Binding of a nanobody to an AraC/XylS-type helix-turn-helix protein

The starting design is a 126-residue nanobody that sits with all three of its CDR loops against a largely helical surface. Its target is an HTH araC/xylS-type domain-containing protein from an unclassified Sphingobacterium, and the sequence shown may be only one domain of it. All structures and binding outcomes described here are computed predictions, not measurements.

Target sequence: MEIAYNSVKLSAHGVLSRYLTMLLQILGRQIVVDHVAAKQEEDDDKIRSFESLVDSHYAQQRYPSFYAEQLNISINYLNRICRKNRSTSCGTIIRGRILLESERLLYHTFKTVKEIAFELGFENVPYFSTFFKANKGMSPEEFRKNC

Starting nanobody: QVQLVESGGGLVQPGGSLRLSCAASGSYTLSDLMGWYRQAPGKQRELVAHIFSGGITGYADSVKGRFTISRDNAKNTVYLQMNSLKPEDTAVYYCNELDPERIGGRPQWIPNDDSWGQGTQVTVSS

Computed backbone of the complex, before any changes:
């Protein structure tokens, strides 16, 4: 993985955005106020839609790109609204939902680690165990013993 | 916007050590997956180390055994301990959050382009 993002392309979009903001100020304060309020409401709707999509799809869709596509926004924009409204990245929210359900099943049921792994959409126990350990610092079996 | 602030760089002799720090500004929480990148003059930015919230780490071959990434979740900070520094390690070092993605069927680590800080310069001179 050696390809860096093209910052020149992003800088050009930033300049265009500034010009648009400036023109809105020239057109009048009321027009700008109405657009800012509508944009904030749109962003609030997007974050709630994102969380609803995560709740519905977390067992089958782990990558931010799926959710960004469903919301018709970029991954960068999805991360921006997650950071603004939830103080964390969209990827962390997605993985957090899977992890929360993992913990719930380990603590509240007699399901085997294998049954839990497949219920949550993991191809096999090693993949689930690696995911769980990467996020909790211990294996699913260790977690259950410490309950 | 989230802003990541890197610090701890400097001028060091070959074989020396430095510890870099990376903090998220304000009340924002670091992502569960963080990494350190570096960019040498005239080269592309490259990932050198990553760390999950649970402490699992990974390293580029060029730094394995010499660099150690760590994090303190309570302090909302990621560190890069760099030992046995070489002139080839001279670069601006950046931290960022990242996610795995599948692009063209291949897994890749994708940093957040909105989170790049100014970086911290590390210079290893003989």
């Amino acid at each position: 993985m050696e390809i860096a993002y093209n910052s020149v392309k992003l800088s050009a979009h930033g300049v265009l955005s500034r010009y648009l903001t400036m023109l809105l100020q020239i057109l009048g304060r009321q027009i700008v106020v109405d657009h800012v309020a509508a944009k904030q409401e749109e962003d609030d709707d997007k974050i709630r839609s994102f969380e609803s999509l995560v709740d519905s799809h977390y067992a089958q869709q782990r990558y931010p790109s799926f959710y960004a596509e469903q919301l018709n926004i970029s991954i960068n924009y999805l991360n921006r609204i997650c950071r603004k409204n939830r103080s964390t990245s969209c990827g962390t929210i997605i993985r957090g939902r899977i992890l929360l359900e993992s913990e719930r099943l380990l603590y509240h049921t007699f399901k085997t680690v294998k049954e839990i792994a497949f219920e949550l959409g993991f191809e096999n126990v090693p993949y689930f165990s690696t995911f769980f350990k990467a996020n909790k610092g211990m294996s699913p079996e260790e977690f259950r013993k410490n309950c | 916007q989230v802003q990541l602030v890197e610090s701890g760089g400097g001028l060091v002799q070959p074989g020396g050590s430095l510890r870099l720090s990376c903090a998220a500004s304000g009340s924002y929480t670091l992502s569960d997956l963080m990494g350190w990148y570096r960019q040498a003059p005239g080269k592309q930015r490259e990932l050198v180390a990553h760390i999950f919230s649970g402490g699992i780490t990974g390293y580029a071959d060029s730094v394995k055994g010499r660099f150690t990434i760590s994090r303190d979740n309570a302090k909302n900070t990621v560190y890069l301990q760099m030992n046995s520094l070489k002139p080839e390690d001279t670069a601006v070092y950046y931290c960022n959050e990242l996610d795995p993605e599948r692009i063209g069927g291949r897994p890749q680590w994708i940093p957040n382009d909105d989170s790049w800080g100014q970086g911290t310069q590390v210079t290893v001179s003989s």

Residues are numbered sequentially along each chain, not by an antibody scheme. Target residues are always marked as such, and all others belong to the nanobody.

In CDR1, Y28 rests against target R83, and the T29 backbone hydrogen-bonds to target R83 and S87. S31 and D32 hydrogen-bond to target T92, and D32 also forms a salt bridge with target R95. CDR2 gathers around target A134, which F52 and I56 touch and G54 holds through a hydrogen bond between backbones. In CDR3, E97, D99 and D114 pair with target R83, R95 and R80, respectively. E101 hydrogen-bonds to target S65, while P100 and R102 lie against target Y63.

Each mutant is made from, and compared with, the best design so far, called the parent sequence.

Mutant 1. What F52→A/S53→D does is sharply reduce predicted binding. In the parent, the F52 ring lies on target A134, and S53 only grazes target A134 and N135. The mutant cannot be placed reliably on the target, so its contacts are unknown. Alanine removes most of a nonpolar surface, and aspartate introduces a charge that may be costly to shield from water. Either edit could be responsible.

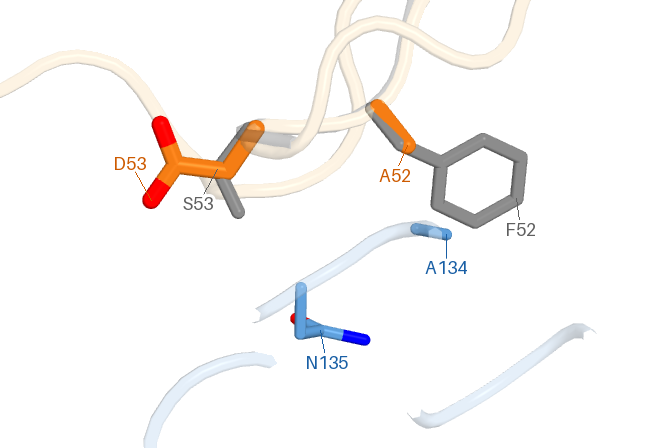
F52→A/S53→D beside target A134 and N135, with old side chains in gray, new ones in orange and target residues in blue. Here and below, any dashes link polar atoms that lie close in one sampled model; the text counts only contacts that most of the models share.

Mutant 2. With S31→I/D113→Y in place, binding is predicted to be much weaker than for the parent sequence. Isoleucine has no hydroxyl to reproduce the hydrogen bond from S31 to target T92. D113, which only brushes target N76, gives up a negative charge near an arginine-rich surface and becomes much bulkier. Both changes are plausible liabilities, but there is no dependable model of the complex to help distinguish them.

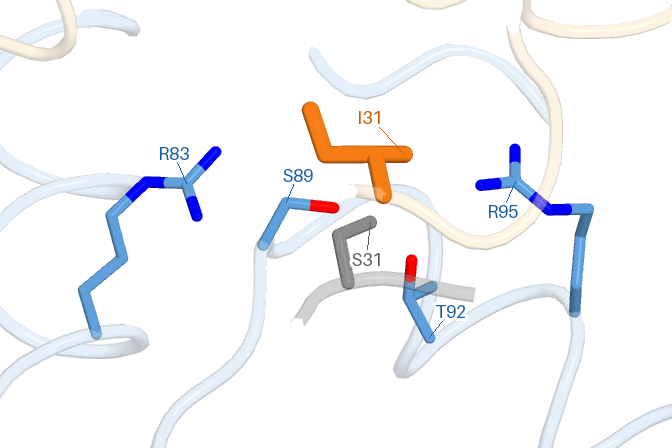
S31→I with target R83, S89, T92 and R95.

Mutant 3. With the parent sequence as the baseline, Y28→R/P111→Q greatly lowers predicted affinity. Y28 lies against target R83, whereas P111 has no lasting contact with the target. An aromatic ring can stack on the flat end of an arginine, and replacing it with another positive charge may cause repulsion. Losing the proline could also loosen CDR3. Both remain conjectures, since the mutant's position on the target is uncertain.

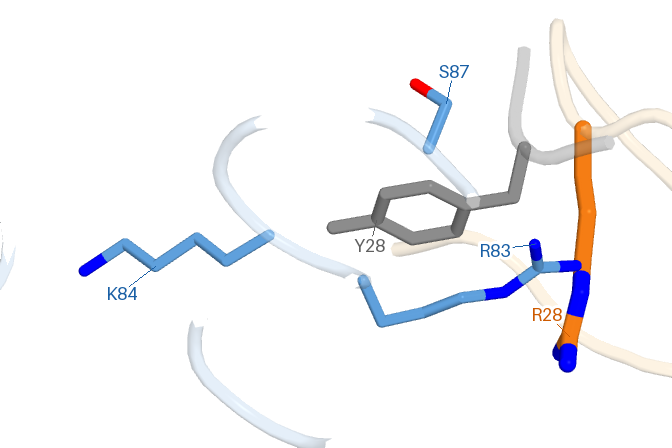
Y28→R with target R83, K84 and S87.

Mutant 4. The predicted effect of S53→P/Q108→T is to reduce binding. Neither original residue does much directly: S53 skims target A134 and N135, and Q108 has no regular partner. No trustworthy bound arrangement emerges for the mutant. Proline restricts the backbone and might disturb the neighboring bond from G54 to target A134, although an effect of Q108→T cannot be excluded.

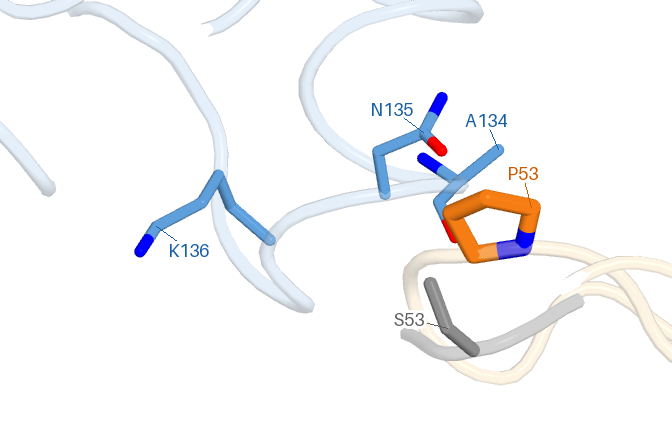
S53→P laid onto the parent's pose, with target A134, N135 and K136.

Mutant 5. With P107→E in place, predicted binding is much stronger than for the parent sequence. The proline makes no consistent contact, but the glutamate hydrogen-bonds to target Y63, whose hydroxyl is a good donor for a carboxylate. R102 also gains a hydrogen bond to target Y63, although it now lies near the like charge of target R62. The gain probably reflects this firmer hold on the tyrosine, perhaps helped by a less constrained loop. P107→E is carried forward.

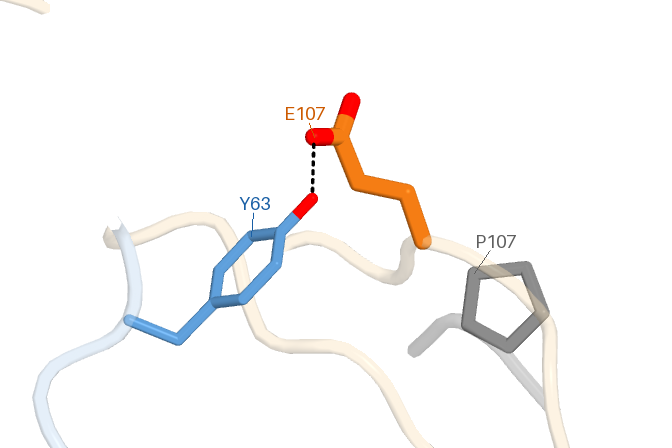
P107→E with target Y63.

Mutant 6. Relative to the new parent sequence, Y28→I/F52→L lowers computed affinity. Y28 touches target R83 and S87, while I28 reaches only target R83. L52 rests on target A134, as F52 does. Both edits exchange a flat ring for a branched aliphatic group, which suggests that hydrophobicity alone is not enough in at least one of these positions.

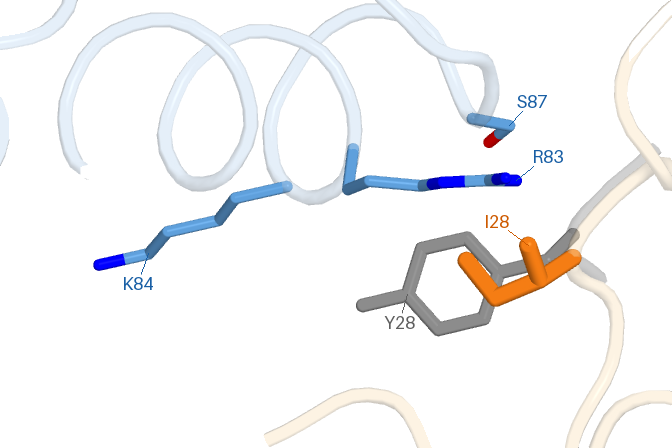
Y28→I with target R83, K84 and S87.

Mutant 7. What G54→R does is cut predicted binding severely. The arginine lies against target A134 and N135, and E101 picks up a contact with target Y63, but the backbone hydrogen bond between position 54 and target A134 is lost. Glycine can adopt conformations and make close approaches that other residues cannot. That backbone fit is probably worth more here than the added side-chain contact.

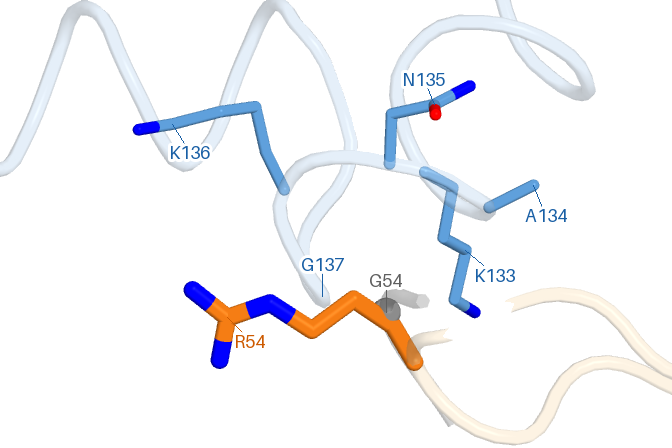
G54→R with target K133 through G137.

Mutant 8. With Y28→F/F52→W in place, binding is expected to be stronger than for the parent sequence. F28 stays against target R83 but no longer touches target S87, and W52 takes over the contact with target A134. The improvement comes even though S31 loses its hydrogen bond to target T92. Both positions remain aromatic, and the larger indole may cover its patch better, but this mutant alone cannot apportion the credit. Both edits are carried forward.

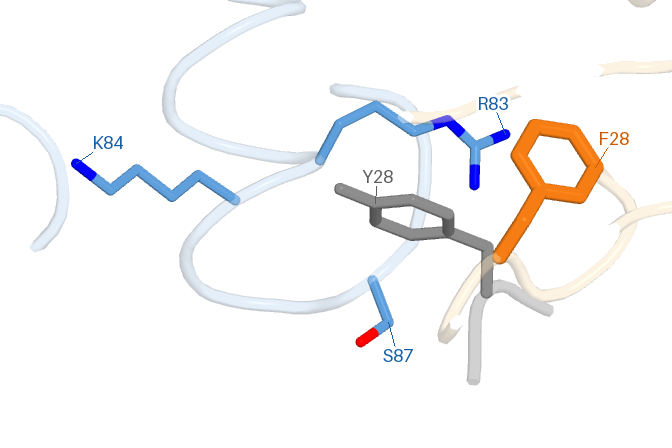
Y28→F with target R83, K84 and S87.

Mutant 9. With the parent sequence as the baseline, the reversion F28→Y keeps predicted affinity about level. Either ring lies on target R83, and tyrosine adds a hydrogen bond to it, which may merely replace one to water. Since the hydroxyl makes so little difference, F52→W is the likely source of the gain in mutant 8. The parent keeps F28.

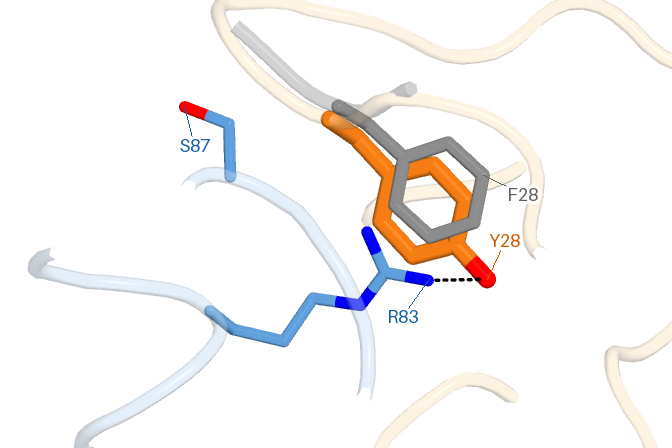
F28→Y with target R83 and S87.

Mutant 10. What E101→V does is greatly weaken modelled binding. The glutamate lies against target P64 and S65 and hydrogen-bonds to both the backbone and the side chain of that serine. Valine retains only the contact with target P64, and E107 also loses its hydrogen bond to target Y63. The carboxylate appears to anchor this part of CDR3 in a way that a short nonpolar group cannot.

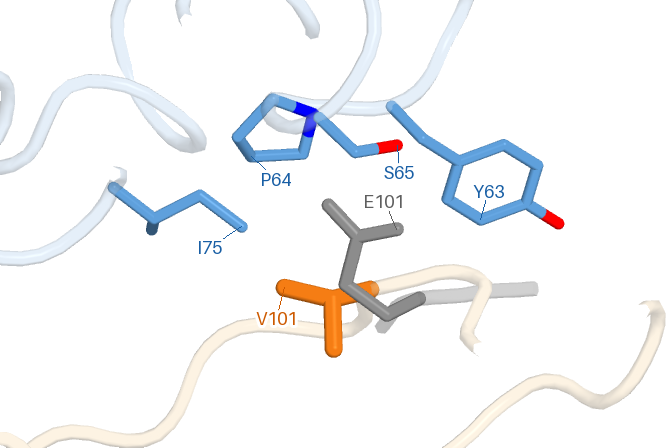
E101→V with target Y63, P64, S65 and I75.

Mutant 11. With W52→Y in place, predicted binding is weaker than for the parent sequence. Both rings rest on target A134, so the contacts alone do not explain the difference. A reasonable inference is that this site rewards the broad surface of tryptophan, which agrees with its apparent advantage over phenylalanine.

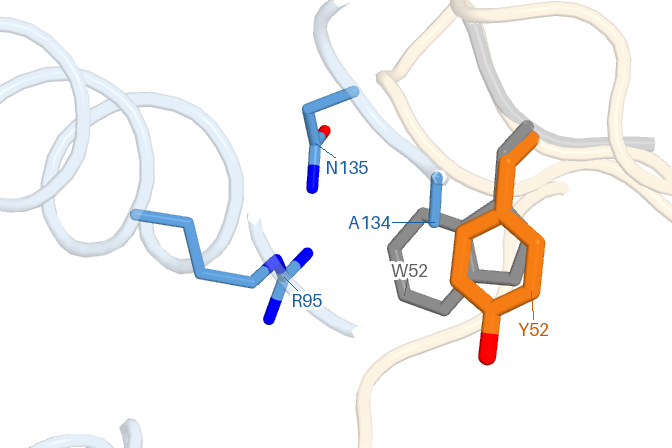
W52→Y with target R95, A134 and N135.

Mutant 12. Compared with the parent sequence, G54→N lowers predicted affinity by a wide margin. Asparagine hydrogen-bonds to the backbone of target K133 and A134, but the glycine's main-chain bond to target A134 disappears. So do the hydrogen bonds from S53 to target N135 and from the S27 backbone to target S87. Arginine and asparagine both fare badly despite making contacts of their own, which suggests that a side chain here disturbs the seating of the loop.

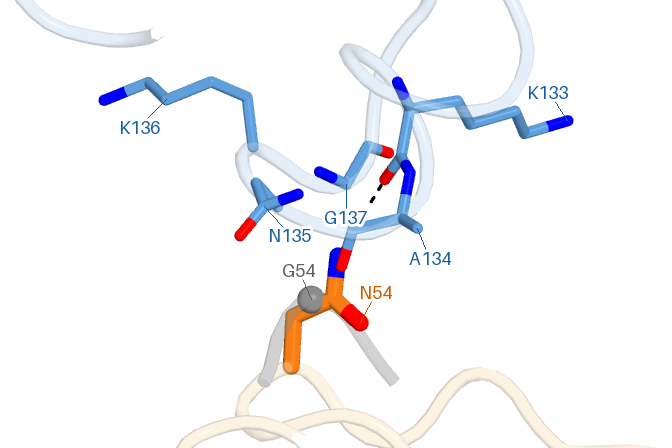
G54→N with target K133 through G137.

Mutant 13. The computed effect of D32→H/E107→D is a large loss of binding. In the parent, D32 hydrogen-bonds to target T92 and pairs with target R95, while E107 hydrogen-bonds to target Y63 and Y127. Histidine lacks the negative charge needed for the salt bridge, and aspartate may be too short to reach the tyrosines. The mutant has no well-defined placement, and the loss cannot be assigned to either edit alone.

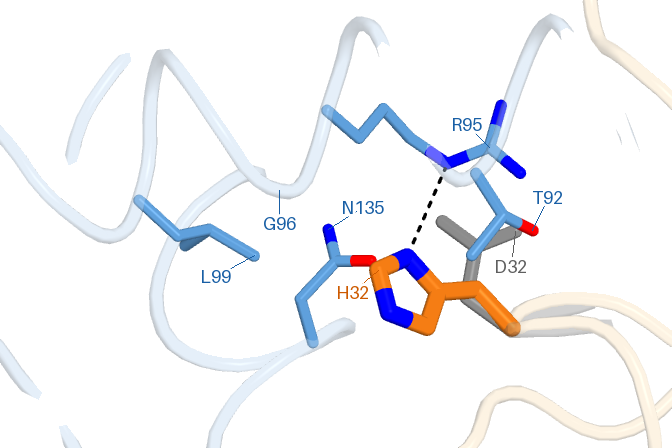
D32→H with target T92, R95, G96, L99 and N135.

Mutant 14. With P100→L in place, binding is predicted to be weaker than for the parent sequence. In this parent the proline rests on target R95, whereas the leucine lies against target Y63. Elsewhere, D99 gains a hydrogen bond to the backbone of target G91, E107 a salt bridge with target R62, and W109 a contact with target R95. These additions do not account for a decline. Possibly proline holds CDR3 in a shape that a more flexible loop must pay to adopt.

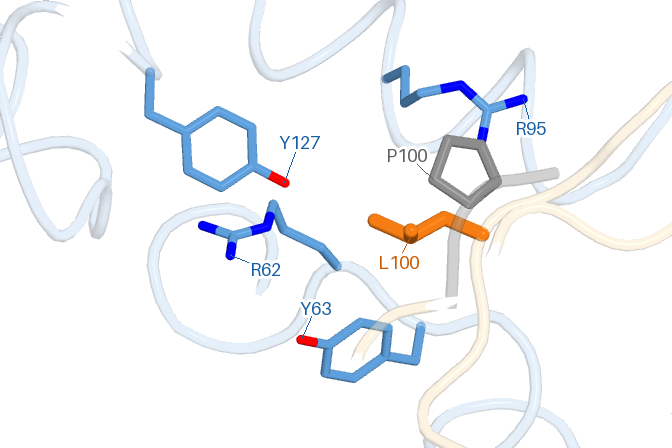
P100→L, with the parent laid onto the mutant's pose, beside target R62, Y63, R95 and Y127.

Mutant 15. With the parent sequence as the baseline, I56→G/R102→S raises predicted affinity. Position 56 trades side-chain contact with target K133 and A134 for a backbone hydrogen bond to target A134, and G55 gains a similar bond. W52 now touches target F131, and D114 touches target N76. S102 keeps the contact with target Y63 without placing a positive charge near target R62. Closer seating of CDR2, relief of repulsion, or both could explain the gain. Both edits are carried forward.

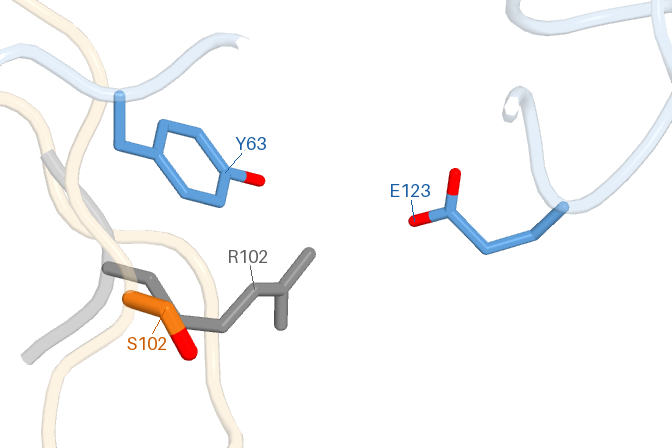
R102→S with target Y63 and E123.

Mutant 16. What L30→P does is reduce expected binding. The leucine makes only glancing contact with target R83 and T88, and the proline makes none that persists. So small a change in contact explains little. Proline may instead distort the CDR1 backbone that presents T29 and D32 to the target. The parent keeps L30.

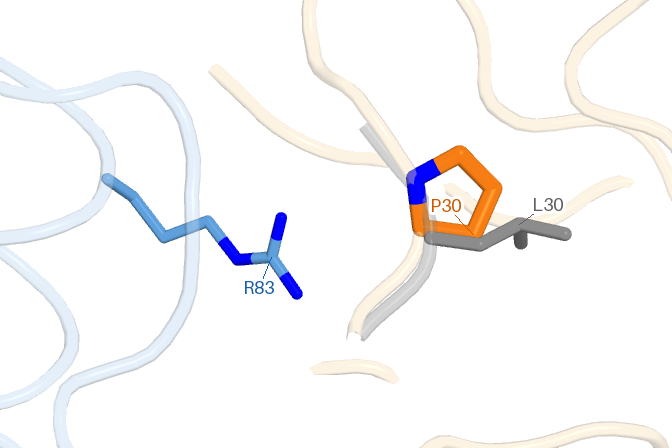
L30→P with target R83.

The best design overall is mutant 15, which carries Y28→F/F52→W/I56→G/R102→S/P107→E. It is predicted to bind far better than the starting design, and its interface is modelled with confidence.

Final nanobody: QVQLVESGGGLVQPGGSLRLSCAASGSFTLSDLMGWYRQAPGKQRELVAHIWSGGGTGYADSVKGRFTISRDNAKNTVYLQMNSLKPEDTAVYYCNELDPESIGGREQWIPNDDSWGQGTQVTVSS

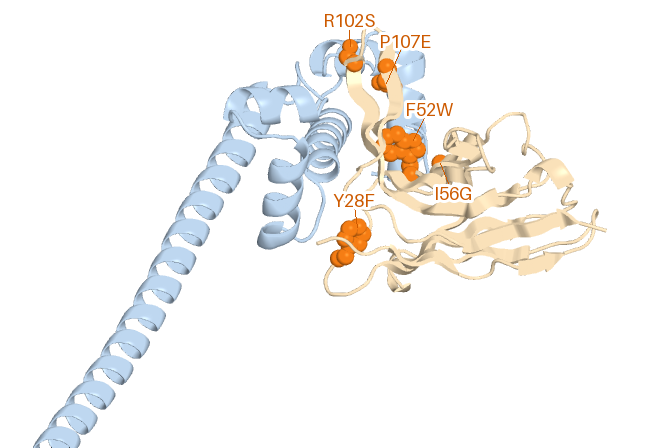
The whole final complex, with the target in pale blue, the nanobody in pale orange and the side chains that differ from the start as orange spheres.

Against this target, the predictions favor acidic side chains facing its arginines and hydroxyl groups. The clearest evidence is for glutamate at 101, bonded to target S65, and at 107, bonded to target Y63 and Y127. The final model also pairs D32 and D99 with target R95, E97 with target R83, and D114 with target R80, although none of these is tested alone.

Around target A134, the predictions favor a large aromatic residue followed by a compact turn. W52 covers target R95, F131, A134 and N135, S53 hydrogen-bonds to target N135, and glycines 54 to 56 meet the target backbone directly. Glycine at 56 and a small neutral residue at 102 are supported as a pair. At position 28, phenylalanine and tyrosine serve about equally well against target R83.

The predictions argue against adding a side chain at 54, shrinking the ring at 52, or replacing E101 with a nonpolar residue. More tentatively, they discourage positive charge beside target R62 or R83. Proline has to be judged by position: the favored designs keep it at 100, replace it with glutamate at 107 and avoid it at 30. Added contacts do not ensure better predicted binding, particularly when they come at the expense of a close backbone fit.